Target, a DUF4258 domain-containing protein from a Campylobacterota bacterium: MIKFTRHSLERMNNRGISKEMIMLTIQYGENIKDKIILNCKIIKNILTKVNVEMKSKLLKLLDKGGITVVMADDASIITVYNCNR

Starting binder, a 117-residue nanobody: QVQLQESGGGLVQAGGSLRLSCAASGSTSSINSMGWYRQAPGKQRELVAVIRGGLTIYADSVKGRFTISRDNAKNTVYLQMDSLRPEDTAVYYCNAIVSGGGPEAYWGQGTQVTVSS

Structure prediction before any mutation:
Amino acid sequence: MIKFTRHSLERMNNRGISKEMIMLTIQYGENIKDKIILNCKIIKNILTKVNVEMKSKLLKLLDKGGITVVMADDASIITVYNCNR
Amino acid sequence: QVQLQESGGGLVQAGGSLRLSCAASGSTSSINSMGWYRQAPGKQRELVAVIRGGLTIYADSVKGRFTISRDNAKNTVYLQMDSLRPEDTAVYYCNAIVSGGGPEAYWGQGTQVTVSS
């Protein structure tokens, strides 16, 4: 389980961001400037390098429409969009 | 390259406390996250806690009893384990996830934690 403030949980619900997506972003996301990004390119690159359980979770993320999650260092959620871009 | 050095495991009675330490050296600026996993006999390795900057993640089974923290000056991550239970008995592994193209995970050697009733 991830510790989040009430404010962060409200933003996540408003944007359709699951706690699992945030957990994966914190674990595997890349630092790009002041943001932590877990996009579909990064997910595809790590799929062959993780155990079976984690691979299944990452594949479910890709199947949900190829979601990119962008978050700031303070756990604020900036954007979610399709991988087709 | 990142090297991880663990310490702090041992034998403790139920209800007791231990603090695990994991010191990172080498290319530490490339580390995105550090964390602790554990593996009990006959079970798969499971996440215990992760820290990245000021952000923390805990497994449900340890929430409220374990605390992950980081000393940036020492490049060391700690796992404070309070209110220990026999089911916490496992080999505890430190890991680091590094940036760059495909995460190369680095693992410590593992340290045994045994909680007696």

The site centred on a target helix bearing M23, I26, Q27 and Y28, and on G29, E30 and N31 just beyond it. The binder's CDR1 hydrogen-bonded to the backbone there, CDR2 reached across to target I2, M71 and A75, and CDR3 lay against Y28 and I46. Numbering is sequential along each chain and follows no antibody scheme.

Every structure and effect described here was computed by a predictive model, and none was measured. Each variant was built on the best design so far, called the reference, and compared with it. All swaps are in the binder.

## Variant 1: N32I/L55I

N32 in CDR1 hydrogen-bonded to the backbone of target G29, and L55 in CDR2 rested on target I26, M71 and A75. With N32I/L55I, predicted binding stayed about where it was, and the starting design remained the reference. I32 only grazed G29, I55 settled on I2 and M71, and binder Q39 gained a hydrogen bond to target E53. The N32 bond appeared dispensable, though the other changes may have offset its loss.

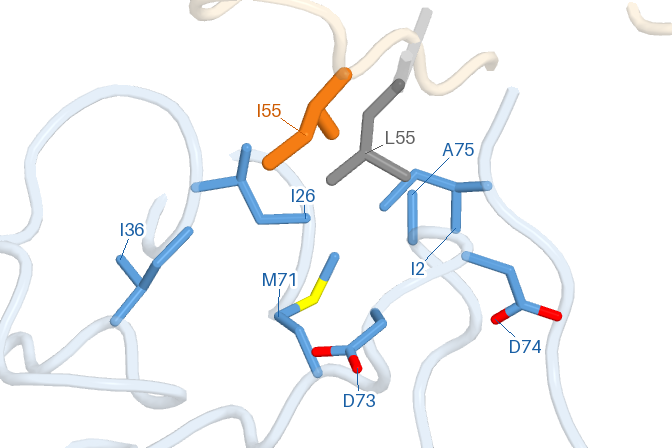
L55I near target I2, I26, M71 and A75, with the old side chain gray, the new one orange and target residues blue. Each close-up shows one of several predicted models, with close polar atoms joined by dashes; some don't hold up in repeat predictions, and the text doesn't count them.

## Variant 2: L55W

L55W put a large aromatic ring where leucine met target I26, M71 and A75. Grafting it onto the reference left the modelled grip essentially unchanged, and it was not kept. Tryptophan touched the same residues, suggesting that this hydrophobic patch had room for bulk but did not reward it.

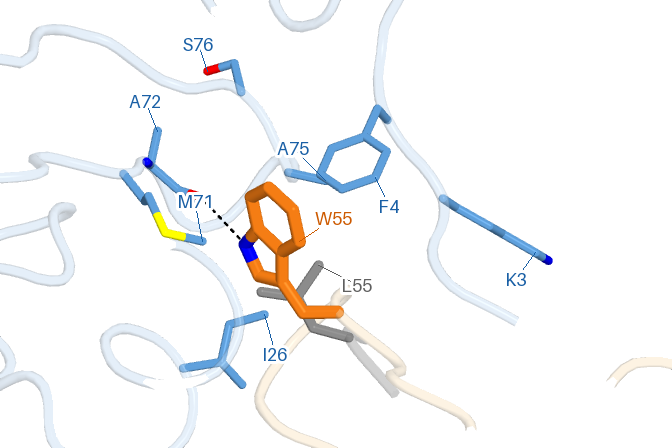
L55W beside target I26, M71 and A75.

## Variant 3: I97L/G101A

Both swaps were in CDR3, where I97 lay against target Y28 and G101 had no lasting contact. The binder with I97L/G101A was predicted to bind far less avidly than the reference. The model could not place it reliably, leaving no contacts to explain the drop. Either the shifted branch at 97 or the loss of glycine's flexibility could have been responsible.

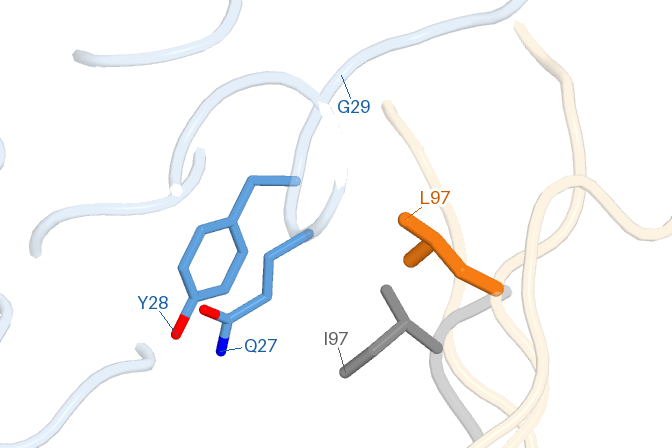
I97L with target Q27, Y28 and G29.

## Variant 4: R52P/L55V

R52 in CDR2 hydrogen-bonded to target N31 and the backbone of I26 and G29, while leaning on I26 and I36. L55 covered the neighbouring hydrophobic patch. R52P/L55V was expected to make binding much weaker, and no dependable pose emerged. Proline cannot supply arginine's hydrogen bonds and may have distorted the loop, but the smaller valine could also have contributed.

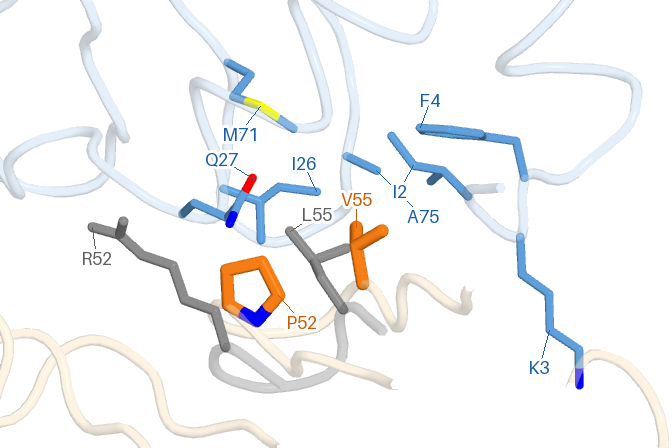
R52P/L55V laid onto the earlier design's pose, near target I26, Q27, M71 and A75.

## Variant 5: R52F/G100D

This variant changed R52, with its bonds to target I26, G29 and N31, and CDR3's G100, whose backbone bonded to target E30. Per the model, binding after R52F/G100D fell steeply, and the binder's position became uncertain. Phenylalanine has no side-chain donors, and aspartate may have been repelled by E30. The two effects could not be separated.

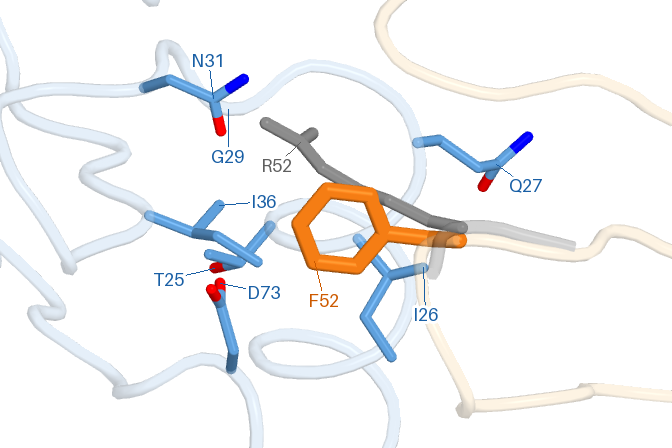
R52F laid onto the earlier design's pose, by target I26, G29, N31 and I36.

## Variant 6: R52H

R52H alone replaced the arginine spanning target I26, G29 and N31 with a shorter polar ring. Predicted binding got worse, and the model found no convincing placement. Histidine can donate hydrogen bonds, but probably lacked the reach and geometry to serve the same backbone carbonyls.

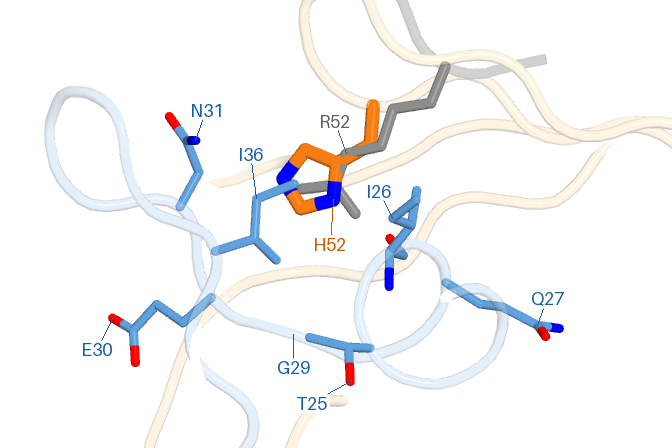
R52H facing target I26, G29, N31 and I36.

## Variant 7: R52Y

R52Y offered a ring and a hydroxyl where arginine had covered target I26 and I36 and bonded to the backbone. The swap greatly loosened the modelled grip and left the pose unresolved. A hydroxyl on a rigid ring was presumably a poor substitute for a flexible chain tipped with several donors.

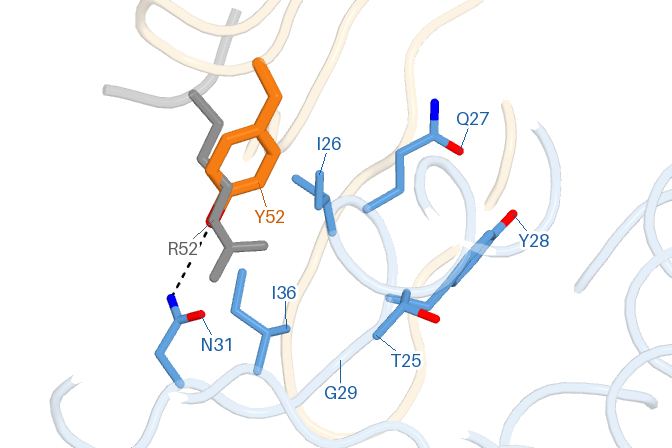
R52Y among target I26, G29, N31 and I36.

## Variant 8: R52Q

R52Q put a flexible, neutral amide in place of the arginine bonded to target I26, G29 and N31. This binder was predicted to bind less avidly than the reference. Q52 kept the backbone bonds to I26 and G29 and still touched I36, but lost the N31 bond and the packing against I26. Binder N32 also released G29, while binder L55 and P103 picked up target I77 and N45. Donors seemed enough to preserve a pose, with arginine's length or charge adding something more.

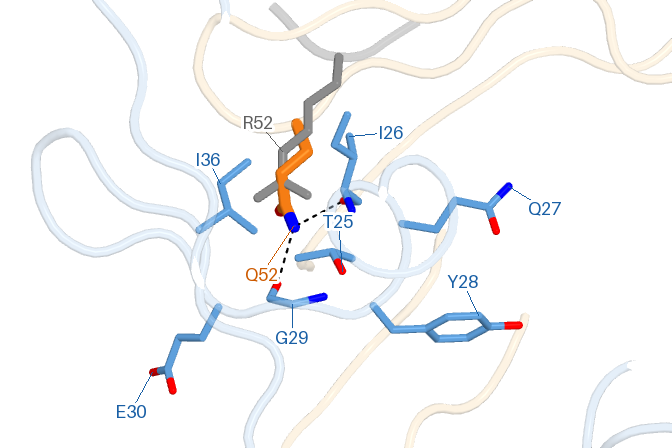
R52Q next to target I26, G29 and I36.

## Variant 9: S99R

S99 in CDR3 only brushed target E30. There was reason to expect stronger binding from S99R, and it became the reference. R99 lay along E30, formed a salt bridge with it and hydrogen-bonded to the backbone of G29. Binder L47 gained contact with target L24, while binder N32 lost its G29 bond. Arginine probably helped by reaching an acid that serine had left largely unused.

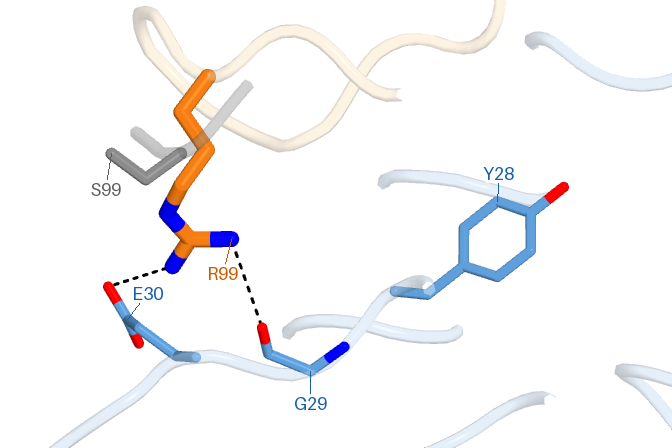
S99R alongside target Y28, G29 and E30.

## Variant 10: R52W

In the new reference, R52 still bonded to the backbone of target I26 and G29 and leaned on I26 and I36. Per the model, R52W sent binding sharply downward, with no trustworthy pose. The bulky indole probably could not present its donor to the carbonyls as arginine had.

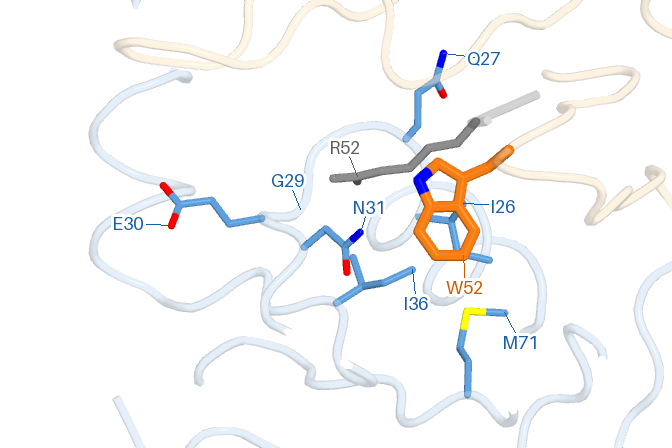
R52W close to target I26, G29, N31 and I36.

## Variant 11: R52F

R52F was now made on its own, replacing the side chain bonded to target I26 and G29. Predicted binding got far worse, and the binder had no well-defined position. Phenylalanine was therefore damaging even without G100D, which suggested that hydrophobic surface could not replace the backbone bonds.

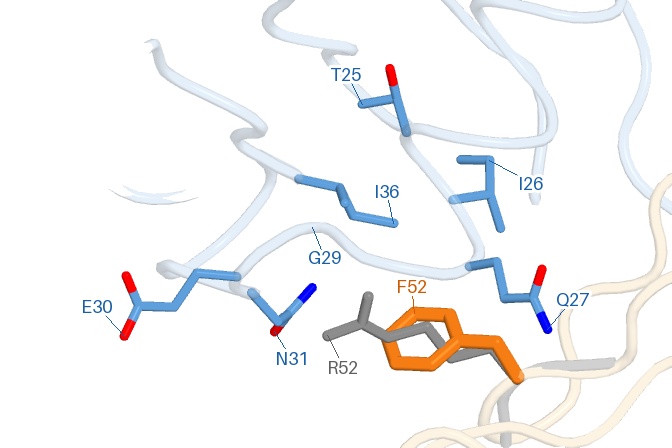
R52F laid onto the earlier design's pose, near target I26, G29, E30 and I36.

## Variant 12: S33I/I97R

S33 in CDR1 touched target Q27 and bonded to its backbone, while I97 lay against Q27 and Y28. Adding S33I/I97R to the reference severely loosened its predicted grip, and the model settled on no pose. Isoleucine removed a small hydroxyl-bearing side chain, and arginine brought charge to a packing position. Either might have crowded Q27.

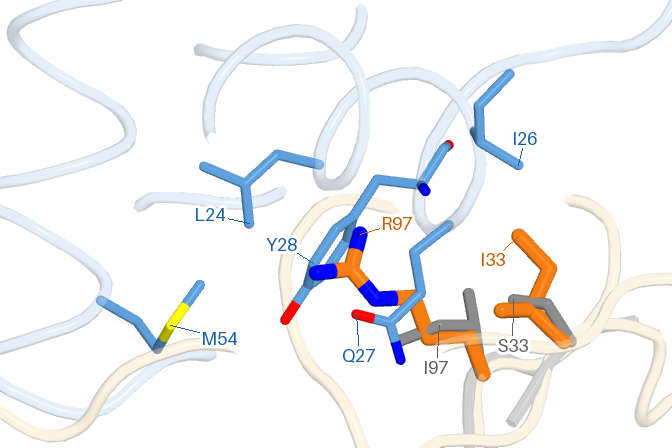
S33I/I97R laid onto the earlier design's pose, around target Q27 and Y28.

## Variant 13: M34V/R52L

M34 in CDR1 scarcely reached target Q27, whereas R52 bonded to the backbone of I26 and G29. The binder with M34V/R52L was expected to bind much less avidly and could not be placed with confidence. Given the earlier swaps at 52, leucine's lack of side-chain donors was the likelier cause, although this pair did not isolate it.

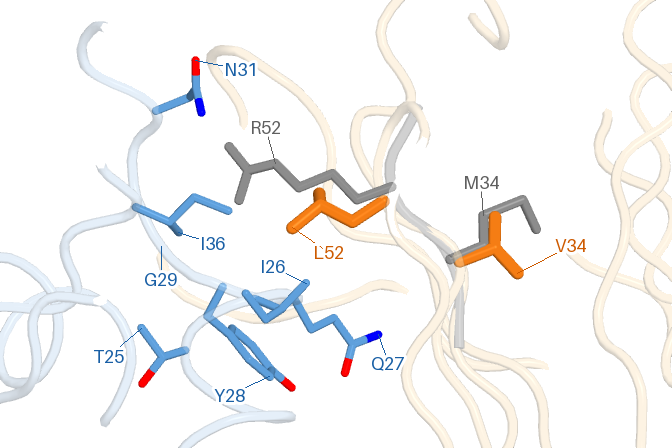
M34V/R52L laid onto the earlier design's pose, by target I26, Q27, G29 and I36.

## Variant 14: Y58V

Y58 in CDR2 rested on target M1, and its backbone hydrogen-bonded to target K19. Y58V was predicted to strengthen binding and joined S99R in the reference. V58 kept the K19 bond but gave up M1, as did binder K63, while binder D60 came against K19. The smaller side chain may have let this segment settle toward K19, though the contacts did not clearly explain the gain.

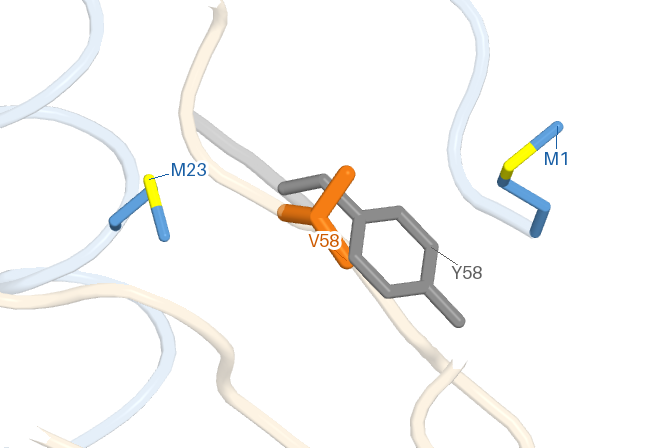
Y58V with target M1 and M23.

## Variant 15: M34K/G35F

M34 and G35 in CDR1 both made only glancing contact with target Q27. Modelled binding after M34K/G35F dropped far below the reference, and no reliable pose remained. Position 34 usually points into a nanobody's core, where lysine would be unwelcome, and a ring at 35 could have obstructed Q27. Neither explanation was tested separately.

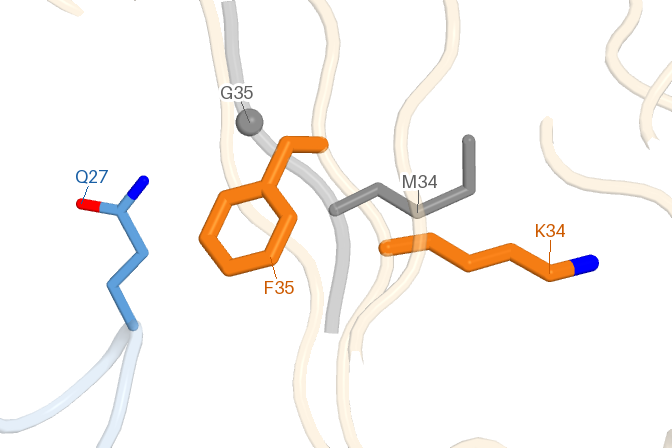
M34K/G35F near target Q27.

## Variant 16: I97P

I97P placed a compact ring where isoleucine met target Q27 and Y28. Predicted binding stayed roughly level, so the reference stood. Proline kept both contacts, and binder N95 gained hydrogen bonds to the same residues. Binder D60 and K63 both left target K19, giving up a packing contact but also a like-charge approach. Proline's nonpolar ring apparently covered this spot adequately.

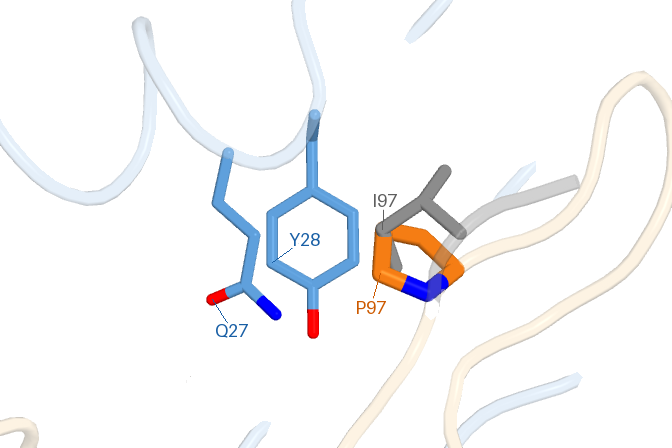
I97P against target Q27 and Y28.

## Variant 17: I57D

I57 in CDR2 sat among target I2, F4, K19 and M23. Grafting I57D onto the reference loosened its predicted grip. D57 kept I2 and formed a salt bridge with K19, but lost F4 and M23, and binder D60 and K63 moved off K19. Binder Q39 and R45 gained hydrogen bonds to target E53 and K57. The new polar contacts seemingly could not repay the cost of putting a charge into a mostly hydrophobic patch.

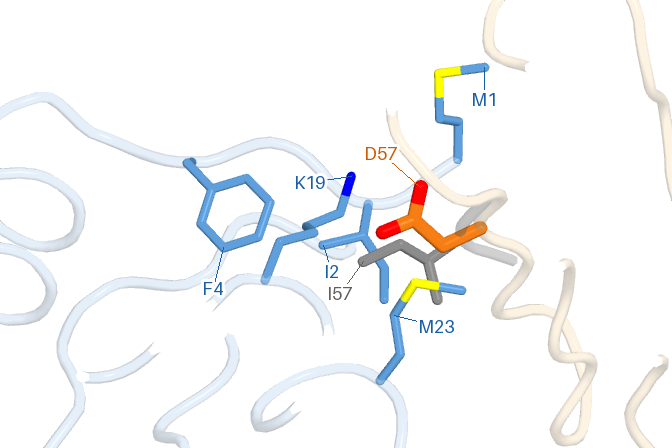
I57D amid target I2, F4, K19 and M23.

## Variant 18: V50A/I57T

V50 in CDR2 lay on target M23, I26 and Q27, next to the patch covered by I57. The binder with V50A/I57T was predicted to bind far less avidly than the reference. A50 retained only Q27, and T57 only I2 and M23. Binder V58 lost its bond to K19, although L55 regained target I26. Shrinking both side chains probably left the helix face poorly covered, but their shares of the loss were unknown.

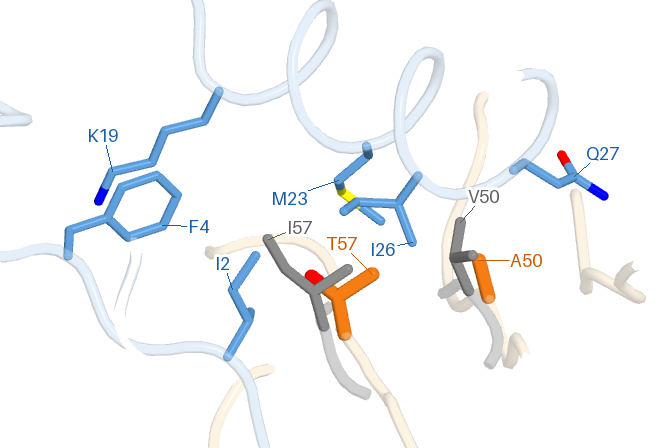
V50A/I57T over target I2, F4, K19, M23, I26 and Q27.

## Variant 19: M34V/G100R

M34 just skimmed target Q27, and G100 by now had no persistent contact. There was reason to expect stronger binding from M34V/G100R, and both swaps were kept. Neither new side chain engaged the target more than the old one had. Instead, binder Y37 gained a hydrogen bond to target Y28, and binder N95 bonded to Q27 and Y28. The effect may have been indirect, through loop shape, and neither swap could be credited alone. The N95 bonds had also appeared with I97P without a net gain, so they were an incomplete explanation.

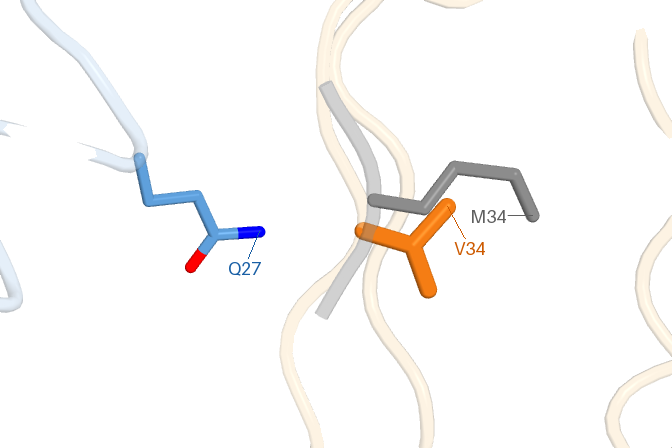
M34V beside target Q27.

## The final design and what the target favors

The best design carried M34V/Y58V/S99R/G100R: QVQLQESGGGLVQAGGSLRLSCAASGSTSSINSVGWYRQAPGKQRELVAVIRGGLTIVADSVKGRFTISRDNAKNTVYLQMDSLRPEDTAVYYCNAIVRRGGPEAYWGQGTQVTVSS

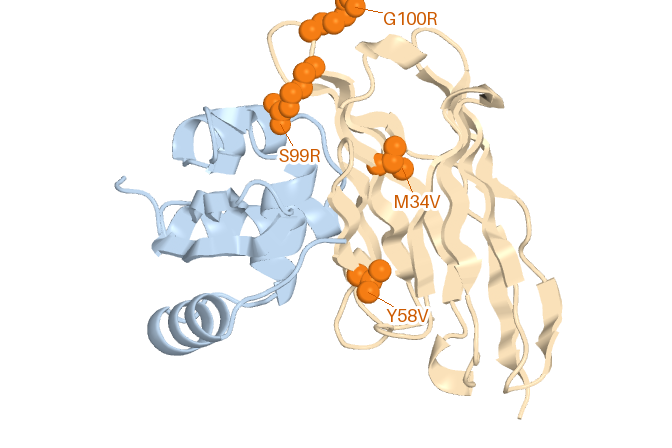
The whole final complex, with the target pale blue, the binder pale orange and side chains that differ from the start as orange spheres.

It was predicted to bind far better than the starting nanobody, with moderate confidence in the modelled interface.

The predictions favored long, flexible hydrogen-bond donors against the target backbone from I26 to G29. Binder R52 served I26 and G29, while R99 served Y28 and G29 and lay along the acidic E30. Around target Q27 and Y28, polar S33, Y37 and N95 supplied further bonds, and position 97 packed about equally well as isoleucine or proline.

Against target I2, F4, M23 and I26, the predictions favored hydrophobic cover from binder V50 and I57. Position 55 accepted leucine or tryptophan over target M71 and A75, and isoleucine in a paired swap. At the edges, valine was preferred to tyrosine at 58, and binder D60 and E104 formed salt bridges with target K19 and K49, though these bridges were never tested directly.

The model most consistently disfavored replacing R52, especially with large aromatic or nonpolar side chains. It also argued against an acid at 57, even one that gained a salt bridge, and against shrinking 50 and 57 together. On the weaker evidence of paired swaps, it warned against added bulk or charge at 33 to 35 and 97, where the binder closed around target Q27.